Design review of a nanobody against an Escherichia tail fiber assembly protein

Target, an Escherichia tail fiber assembly protein or one domain of it: PITEAEKLFRIREAEETKNSLMQVASEHIAPLQDAVDLEIATEEENSLLEAWKKYRVLLNRVDTSTA

Starting nanobody (VHH): EVQLVESGGGLVQPGGSLRLSCAASGRILYLQTSAWFRQAPGQEREFVAGIGALDDRTLYADSVRGRFTNSRDNSKNTLYLQMNSLRAEDTAVYYCAAVPVLPYERLRDESYYKYWGQGTLVTVSS

Here is the predicted structure of the unmutated complex.
């Protein structure tokens, strides 16, 4: 069993990890989205954009309240 | 940065079972795409099983479907490969690999994986 203090620390750690990864995903998405918007994206760039967008959507749904 | 360490390899008779482990540190495996690959002597490295980040479904190579079970224990940050009904052709060094994101259609493509363990040898011999 873990203490209330340990639970709160784990929740905060999970939230910080989620926020960091959300930022990473956004940073990868931005230039790929620009390439698509300018209609110069390669097939690989389109696939990678879709993968990062799916990742970011799913990551955003992760519930960190239970760590 | 992700560090991966495989264990559980060994010598086993045909028809036997082994369970491989891939312990991860540095990053949470649930938030990574992860996979097992294997390489037999003189052969190209081949995909065995993989699971996408934030996903619970495993894609298996045809040669192992029904015999191997891939699972991820998020509380231990460890990927497991339960290998049953082992055959001589399963003899190989087994590698754990991971990458945060890749297109699903590339899950089998080893060139997309960034982080790799050192491998664990499985020998199936009578």
């Amino acid at each position: 069993p873990i203490t209330e203090a340990e639970k709160l620390f784990r929740i905060r750690e999970a939230e910080e990890t989620k926020n960091s990864l959300m930022q990473v995903a956004s940073e990868h998405i931005a230039p790929l989205q620009d390439a698509v918007d300018l209609e110069i994206a390669t097939e690989e760039e389109n696939s990678l954009l879709e993968a990062w967008k799916k990742y970011r959507v799913l990551l955003n749904r992760v519930d960190t309240s239970t760590a | 940065e992700v560090q991966l360490v495989e264990s559980g390899g060994g010598l086993v008779q045909p028809g036997g079972s082994l369970r491989l482990s891939c312990a991860a540190s540095g990053r949470i495996l649930y938030l990574q795409t992860s996979a097992w690959f294997r390489q037999a002597p003189g052969q190209e490295r081949e995909f065995v099983a993989g699971i996408g980040a934030l996903d619970d479904r495993t894609l298996y190579a045809d040669s192992v479907r029904g015999r191997f079970t891939n699972s991820r224990d998020n509380s231990k940050n460890t990927l497991y490969l339960q290998m049953n009904s082992l055959r001589a052709e399963d003899t190989a060094v087994y590698y754990c690999a991971a990458v945060p994101v890749l297109p699903y259609e590339r899950l089998r493509d080893e060139s997309y994986y960034k982080y790799w363990g050192q491998g664990t040898l499985v020998t199936v011999s009578s």

The site was a mostly helical surface of the target, formed by residues from T17 to V24 and from E44 to L59, with V62 in a following loop. It mixed aliphatic and aromatic side chains with a few polar ones. Both chains are numbered sequentially, without an antibody numbering scheme. Every structure here was predicted and every binding outcome inferred from those predictions; nothing was measured. The starting nanobody, which could not be placed reliably on the target, served as the first working design.

Step 1 combined A53W in CDR2 with V101R and P103W in CDR3, and predicted binding was reduced. Neither version had a dependable position on the target, so no contacts could explain the result. The starting sequence remained the working design.

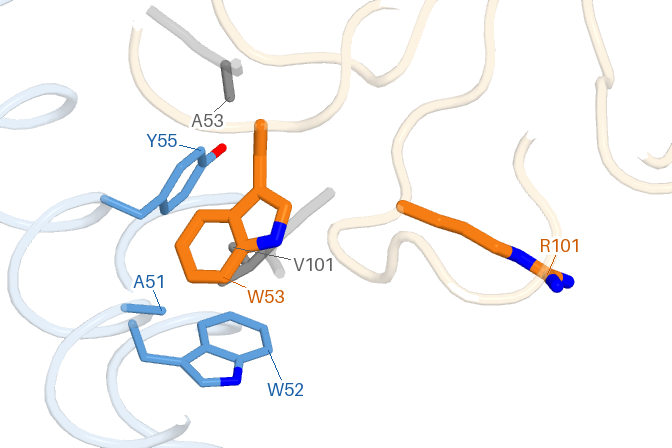
Binder edits A53W and V101R with target A51, W52 and Y55, showing old side chains in gray, new ones in orange and target residues in blue. In every panel, a dashed line is a polar contact in that particular model; some don't hold up in repeat predictions, and the text doesn't count them.

Step 2 made R27I, A53E and L102P, one edit in each CDR, and was computed to be unfavorable. The binding geometry was still uncertain, leaving no interface from which to read a cause. The edits were dropped.

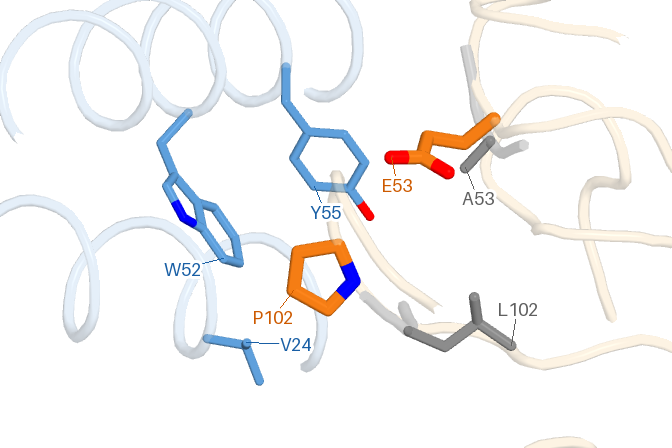
Binder edits L102P and A53E with target V24, W52 and Y55, the old binder laid onto the new pose.

Step 3 made L31Y in CDR1, and computed binding went up sharply. The nanobody now had a well-defined position, in which Y31 lay against target T17, L21 and L59 and formed a backbone hydrogen bond with target Y55. The broad aromatic ring probably anchored the binder by spanning nonpolar surface from both helical stretches. This variant became the working design.

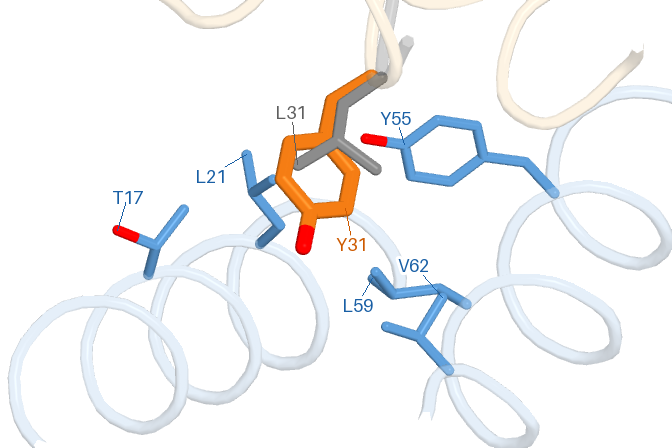
Binder edit L31Y with target T17, L21, Y55, L59 and V62.

Step 4 brought in L54M, L102I and Y112R, and predicted binding was improved. Binder M54 covered target Y55, L58 and L59 as the leucine had, and position 102 still only grazed target A51. Where Y112 had hardly reached target E44, R112 formed a salt bridge with it, and binder R106 gained one too. Pairing positive charge with this glutamate plausibly helped, although Y112R was never tested alone. All three edits were kept.

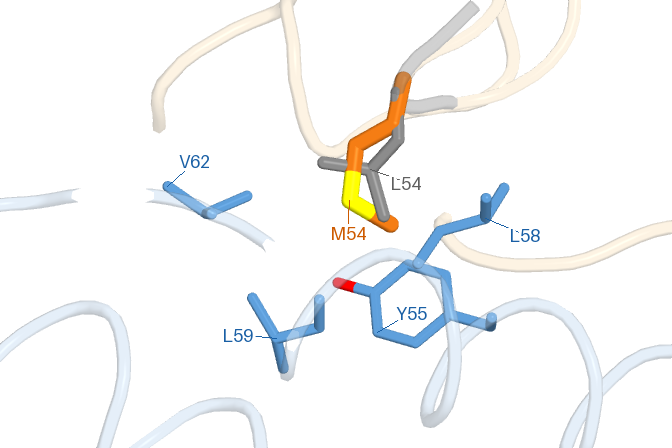
Binder edit L54M with target Y55, L58, L59 and V62.

Step 5, the reversion M54L, was expected to reduce affinity. Both side chains met target Y55, L58 and L59, so the contacts did not explain the difference, though unbranched methionine may have fitted that surface more easily. The comparison showed that M54 contributed in its own right, and it stayed.

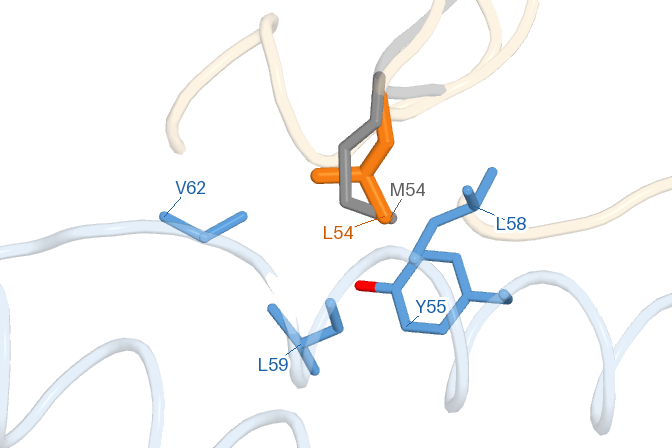
Binder edit M54L with target Y55, L58, L59 and V62.

Step 6 tried A53W, I102L and R106Y, and computed binding went down steeply. Binder W53 extended beyond target Y55 to K54 and L58, and binder P100 settled against target W52, while L102 lost the faint contact with target A51. Y106 still touched target E44, but without a salt bridge. Lost charge pairing or crowding at binder position 53 may have outweighed the added contacts. None of these edits was retained.

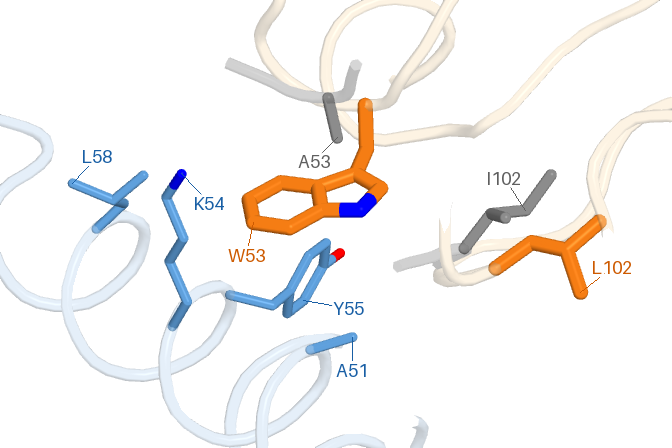
Binder edits A53W and I102L with target A51, K54, Y55 and L58.

Step 7, Y31H, was computed to be strongly unfavorable. Histidine kept the backbone hydrogen bond to target Y55 and the contact with target L21, but no longer reached T17 or L59. A smaller, more polar ring apparently could not cover this patch, and the hydrogen bond was not enough to compensate. The working design kept Y31.

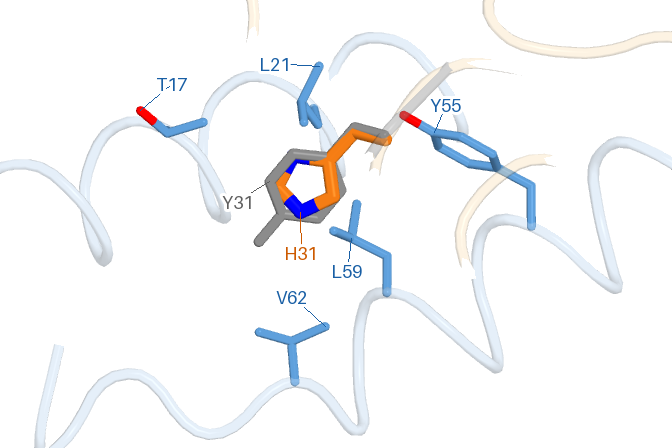
Binder edit Y31H with target T17, L21, Y55, L59 and V62.

Step 8 made Y31E, and predicted binding was greatly reduced. The nanobody could no longer be placed reliably. Glutamate would have put a charge where the ring had met target L21 and L59, and the cost of stripping water from that charge was a likely reason. The edit was discarded.

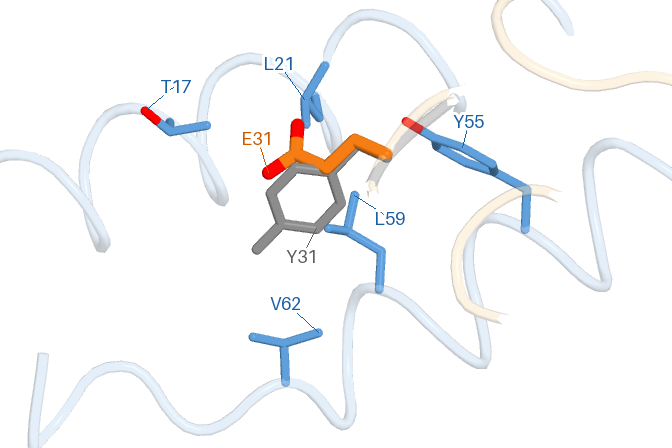
Binder edit Y31E with target T17, L21, Y55, L59 and V62, the variant laid onto the earlier design's pose.

Step 9 combined Y31P, R57I and I102P, which together were expected to reduce affinity severely. Replacing binder R57 removed a positive charge near target K54, but any relief was hidden by the loss of a defined binding geometry. Proline took away the ring at binder position 31 and could have distorted either CDR1 or CDR3. The effects could not be separated, and the set was dropped.

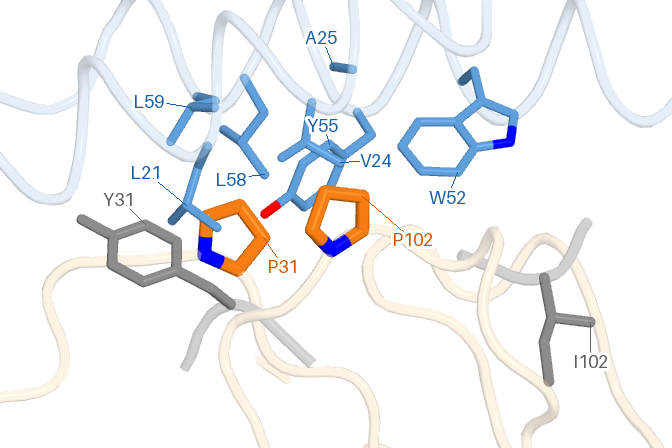
Binder edits Y31P and I102P with target L21, V24, W52, Y55, L58 and L59.

With Y30S, Y31K and P100D in step 10, computed binding fell a long way. Binder Y30 had brushed target V62, and P100 had lightly met target W52 and Y55; the variant had no trustworthy placement at all. New charges facing largely nonpolar surface were a plausible cause, along with the missing Y31 ring. The working design stood.

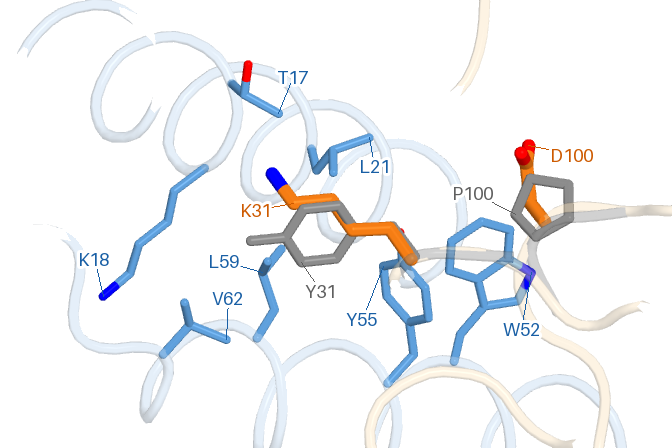
Binder edits Y31K and P100D with target T17, L21, W52, Y55 and L59, the variant laid onto the earlier design's pose.

Step 11 combined G52S, P100L and I102V, which together were expected to enhance affinity. Where proline had only skimmed target W52 and Y55, binder L100 rested against target L21 and W52. Binder position 52 made no lasting contact before or after, and position 102 remained at the fringe of target A51. Better hydrophobic filling by leucine was the most visible explanation, though this step did not isolate it. All three edits entered the working design.

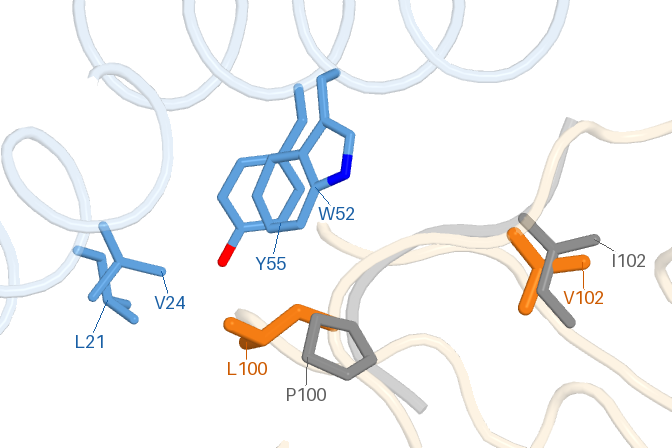
Binder edits P100L and I102V with target L21, V24, W52 and Y55.

Step 12 made Y31T, A53Y and L100F, and the set was computed to be highly unfavorable. In the working design, Y31 now reached target V62 as well as T17, L21 and L59, A53 sat against target Y55, and L100 met target L21 and W52. The variant could not be positioned with confidence. Shrinking the first side chain while enlarging the other two probably spoiled the fit, and the edits were set aside.

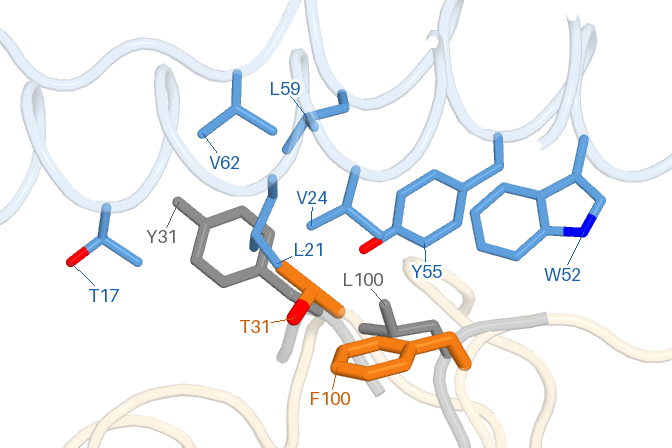
Binder edits Y31T and L100F with target T17, L21, V24, W52, Y55 and L59.

Step 13 introduced Y30T, Y31M and R106N, and predicted binding was reduced. Binder M31 held on to target L21 and L59 and the backbone hydrogen bond to Y55, but gave up T17 and V62. Binder positions 30 and 106 lost what were then light contacts with target V62 and E44, respectively, and binder R57 was no longer near the like charge of target K54. Methionine seemed a partial hydrophobic substitute for the ring, which might explain a milder loss than in the earlier replacements of Y31. Nothing was carried forward.

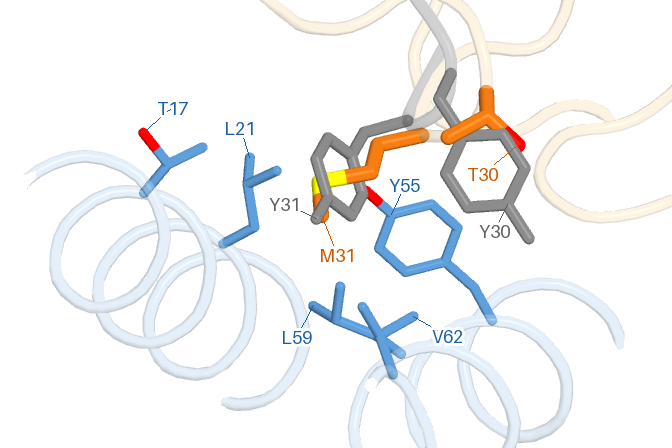
Binder edits Y31M and Y30T with target T17, L21, Y55, L59 and V62.

Step 14 paired Y31F with V101I, and computed binding dropped sharply. The contacts did not account for this: F31 kept all those of tyrosine, I101 met target A51, W52 and Y55 as valine had, and binder L100 even gained target Y55. The tyrosine hydroxyl may have mattered, or isoleucine may have been too large for a snug position. Both Y31 and V101 were retained.

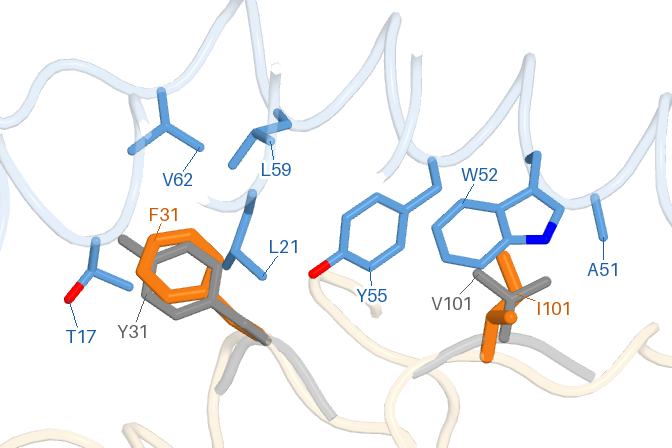
Binder edits Y31F and V101I with target T17, L21, A51, W52, Y55 and L59.

Step 15, A53M alone, was expected to reduce affinity greatly. Methionine touched target Y55 just as alanine had, and binder L100 gained contact with the same residue, so no lost contact explained the result. Every larger residue tried at binder position 53 had come in an unfavorable variant, and this isolated edit suggested that there was little room beside the target's ring. Alanine stayed.

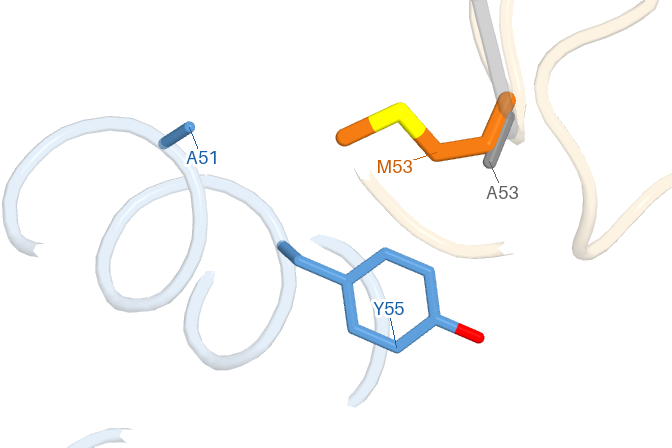
Binder edit A53M with target A51 and Y55.

Step 16 made I28P and Q32Y in CDR1, and the pair was computed to be favorable. Binder position 28 still only brushed target T17, and position 32 had no persistent contact in either form. The change appeared at binder R27, which gained a hydrogen bond to target S20 and lay against target L21. One or both edits may have shaped the loop so that arginine could use its polar tip and its aliphatic stem. Both were adopted.

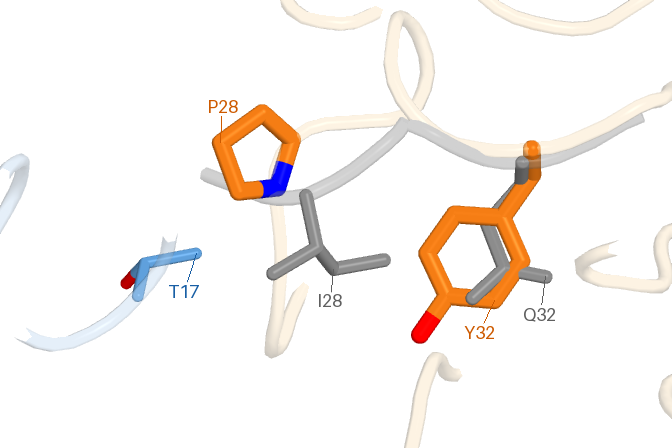
Binder edits I28P and Q32Y with target T17.

After L100T in step 17, computed binding went down. Threonine met target W52 and Y55 but lost leucine's contact with target L21, and binder R27 also came away from L21. Like the earlier proline, it was probably too short to bridge target L21 and W52, which supported a role for P100L in step 11. The working design kept leucine.

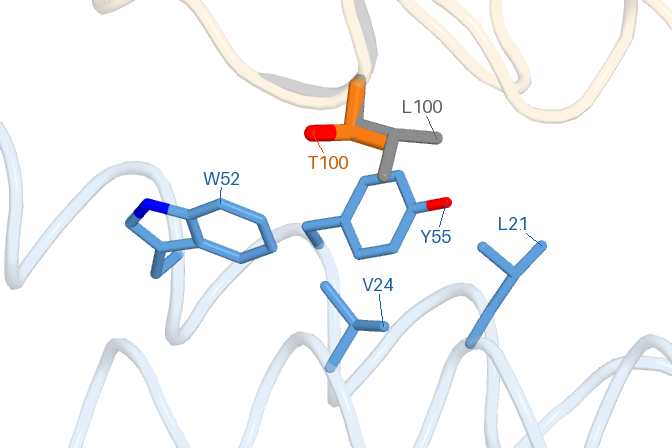
Binder edit L100T with target L21, V24, W52 and Y55.

Step 18 made V102I, and predicted binding was essentially unchanged. Either side chain made only glancing contact with target A51, as suited a peripheral position indifferent to an extra carbon. This also suggested that I102V had contributed little in step 11. Valine remained.

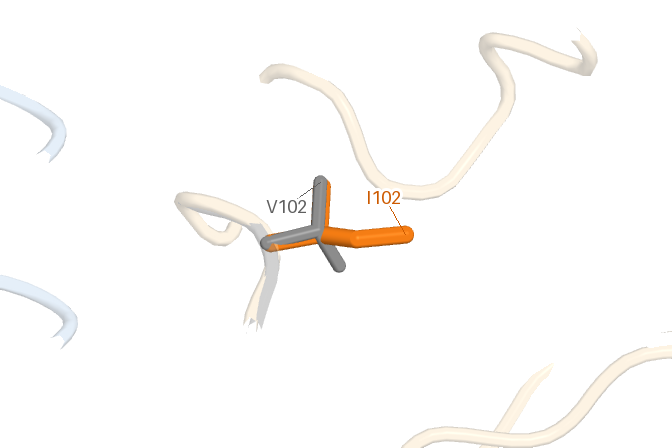
Binder edit V102I, with no target residue close enough to be drawn.

Step 19 paired M54F with P103L, and computed binding stayed about level. Binder F54 added target V62 to methionine's contacts with Y55, L58 and L59, and binder Y31 also picked up V62. L103 kept target S47 and L48 but lost A51, and the hydrogen bonds from binder R27 to target S20 and from binder E105 to target S47 disappeared. Gains and losses may have cancelled, or both edits may have been nearly neutral. Neither was kept.

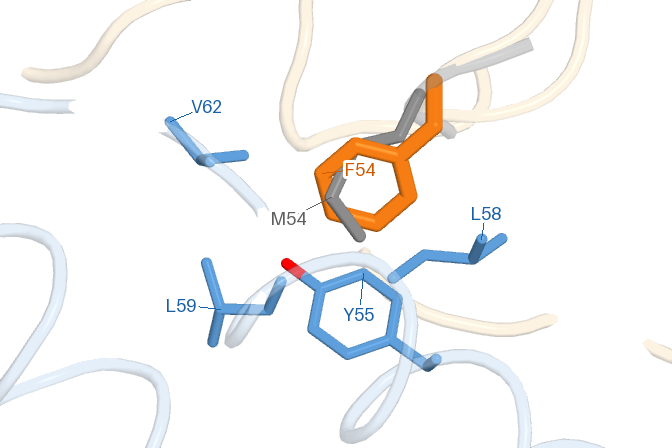
Binder edit M54F with target Y55, L58, L59 and V62.

The best design overall was the working design from step 16, carrying I28P, L31Y, Q32Y, G52S, L54M, P100L, L102V and Y112R. Its predicted binding was greatly improved over the start, and its interface was modelled with confidence.

Final nanobody: EVQLVESGGGLVQPGGSLRLSCAASGRPLYYYTSAWFRQAPGQEREFVAGISAMDDRTLYADSVRGRFTNSRDNSKNTLYLQMNSLRAEDTAVYYCAAVLVVPYERLRDESRYKYWGQGTLVTVSS

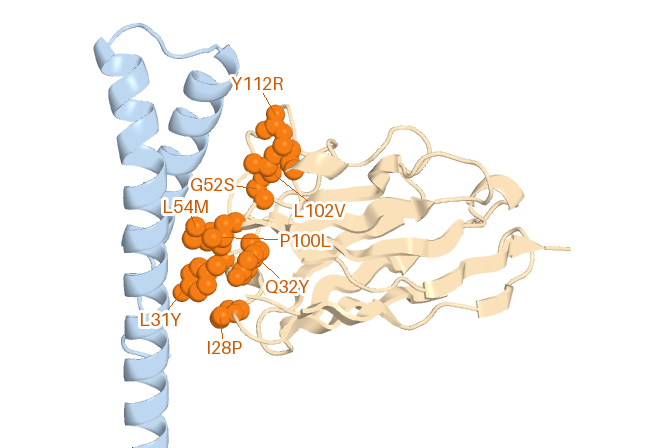
The whole final complex, with the target in pale blue, the binder in pale orange and side chains that differ from the start as orange spheres.

The predictions favored a binder that covered the target's nonpolar helical face with closely sized side chains. The clearest preference was for tyrosine at binder position 31, against target T17, L21 and L59 and with a backbone hydrogen bond to Y55. Single edits also supported methionine over leucine at binder position 54, on target Y55, L58 and L59; leucine over threonine at position 100, between target L21 and W52; and a small alanine at position 53, beside target Y55. Binder V101 and P103 extended the packing across target A51 toward S47 and L48.

Around that core, the favored design placed polar partners: binder R106 and R112 in salt bridges with target E44, binder R27 hydrogen bonded to target S20, and binder E105 to target S47, though none was tested alone. P28 and Y32 were favored as a pair, possibly for shaping CDR1. The predictions argued against charged, small or more polar replacements for Y31, extra bulk at binder position 53 and a short polar residue at position 100. Even the conservative pairing of Y31F with V101I was strongly disfavored, so preserving or adding contacts on this surface did not ensure that predicted affinity was preserved.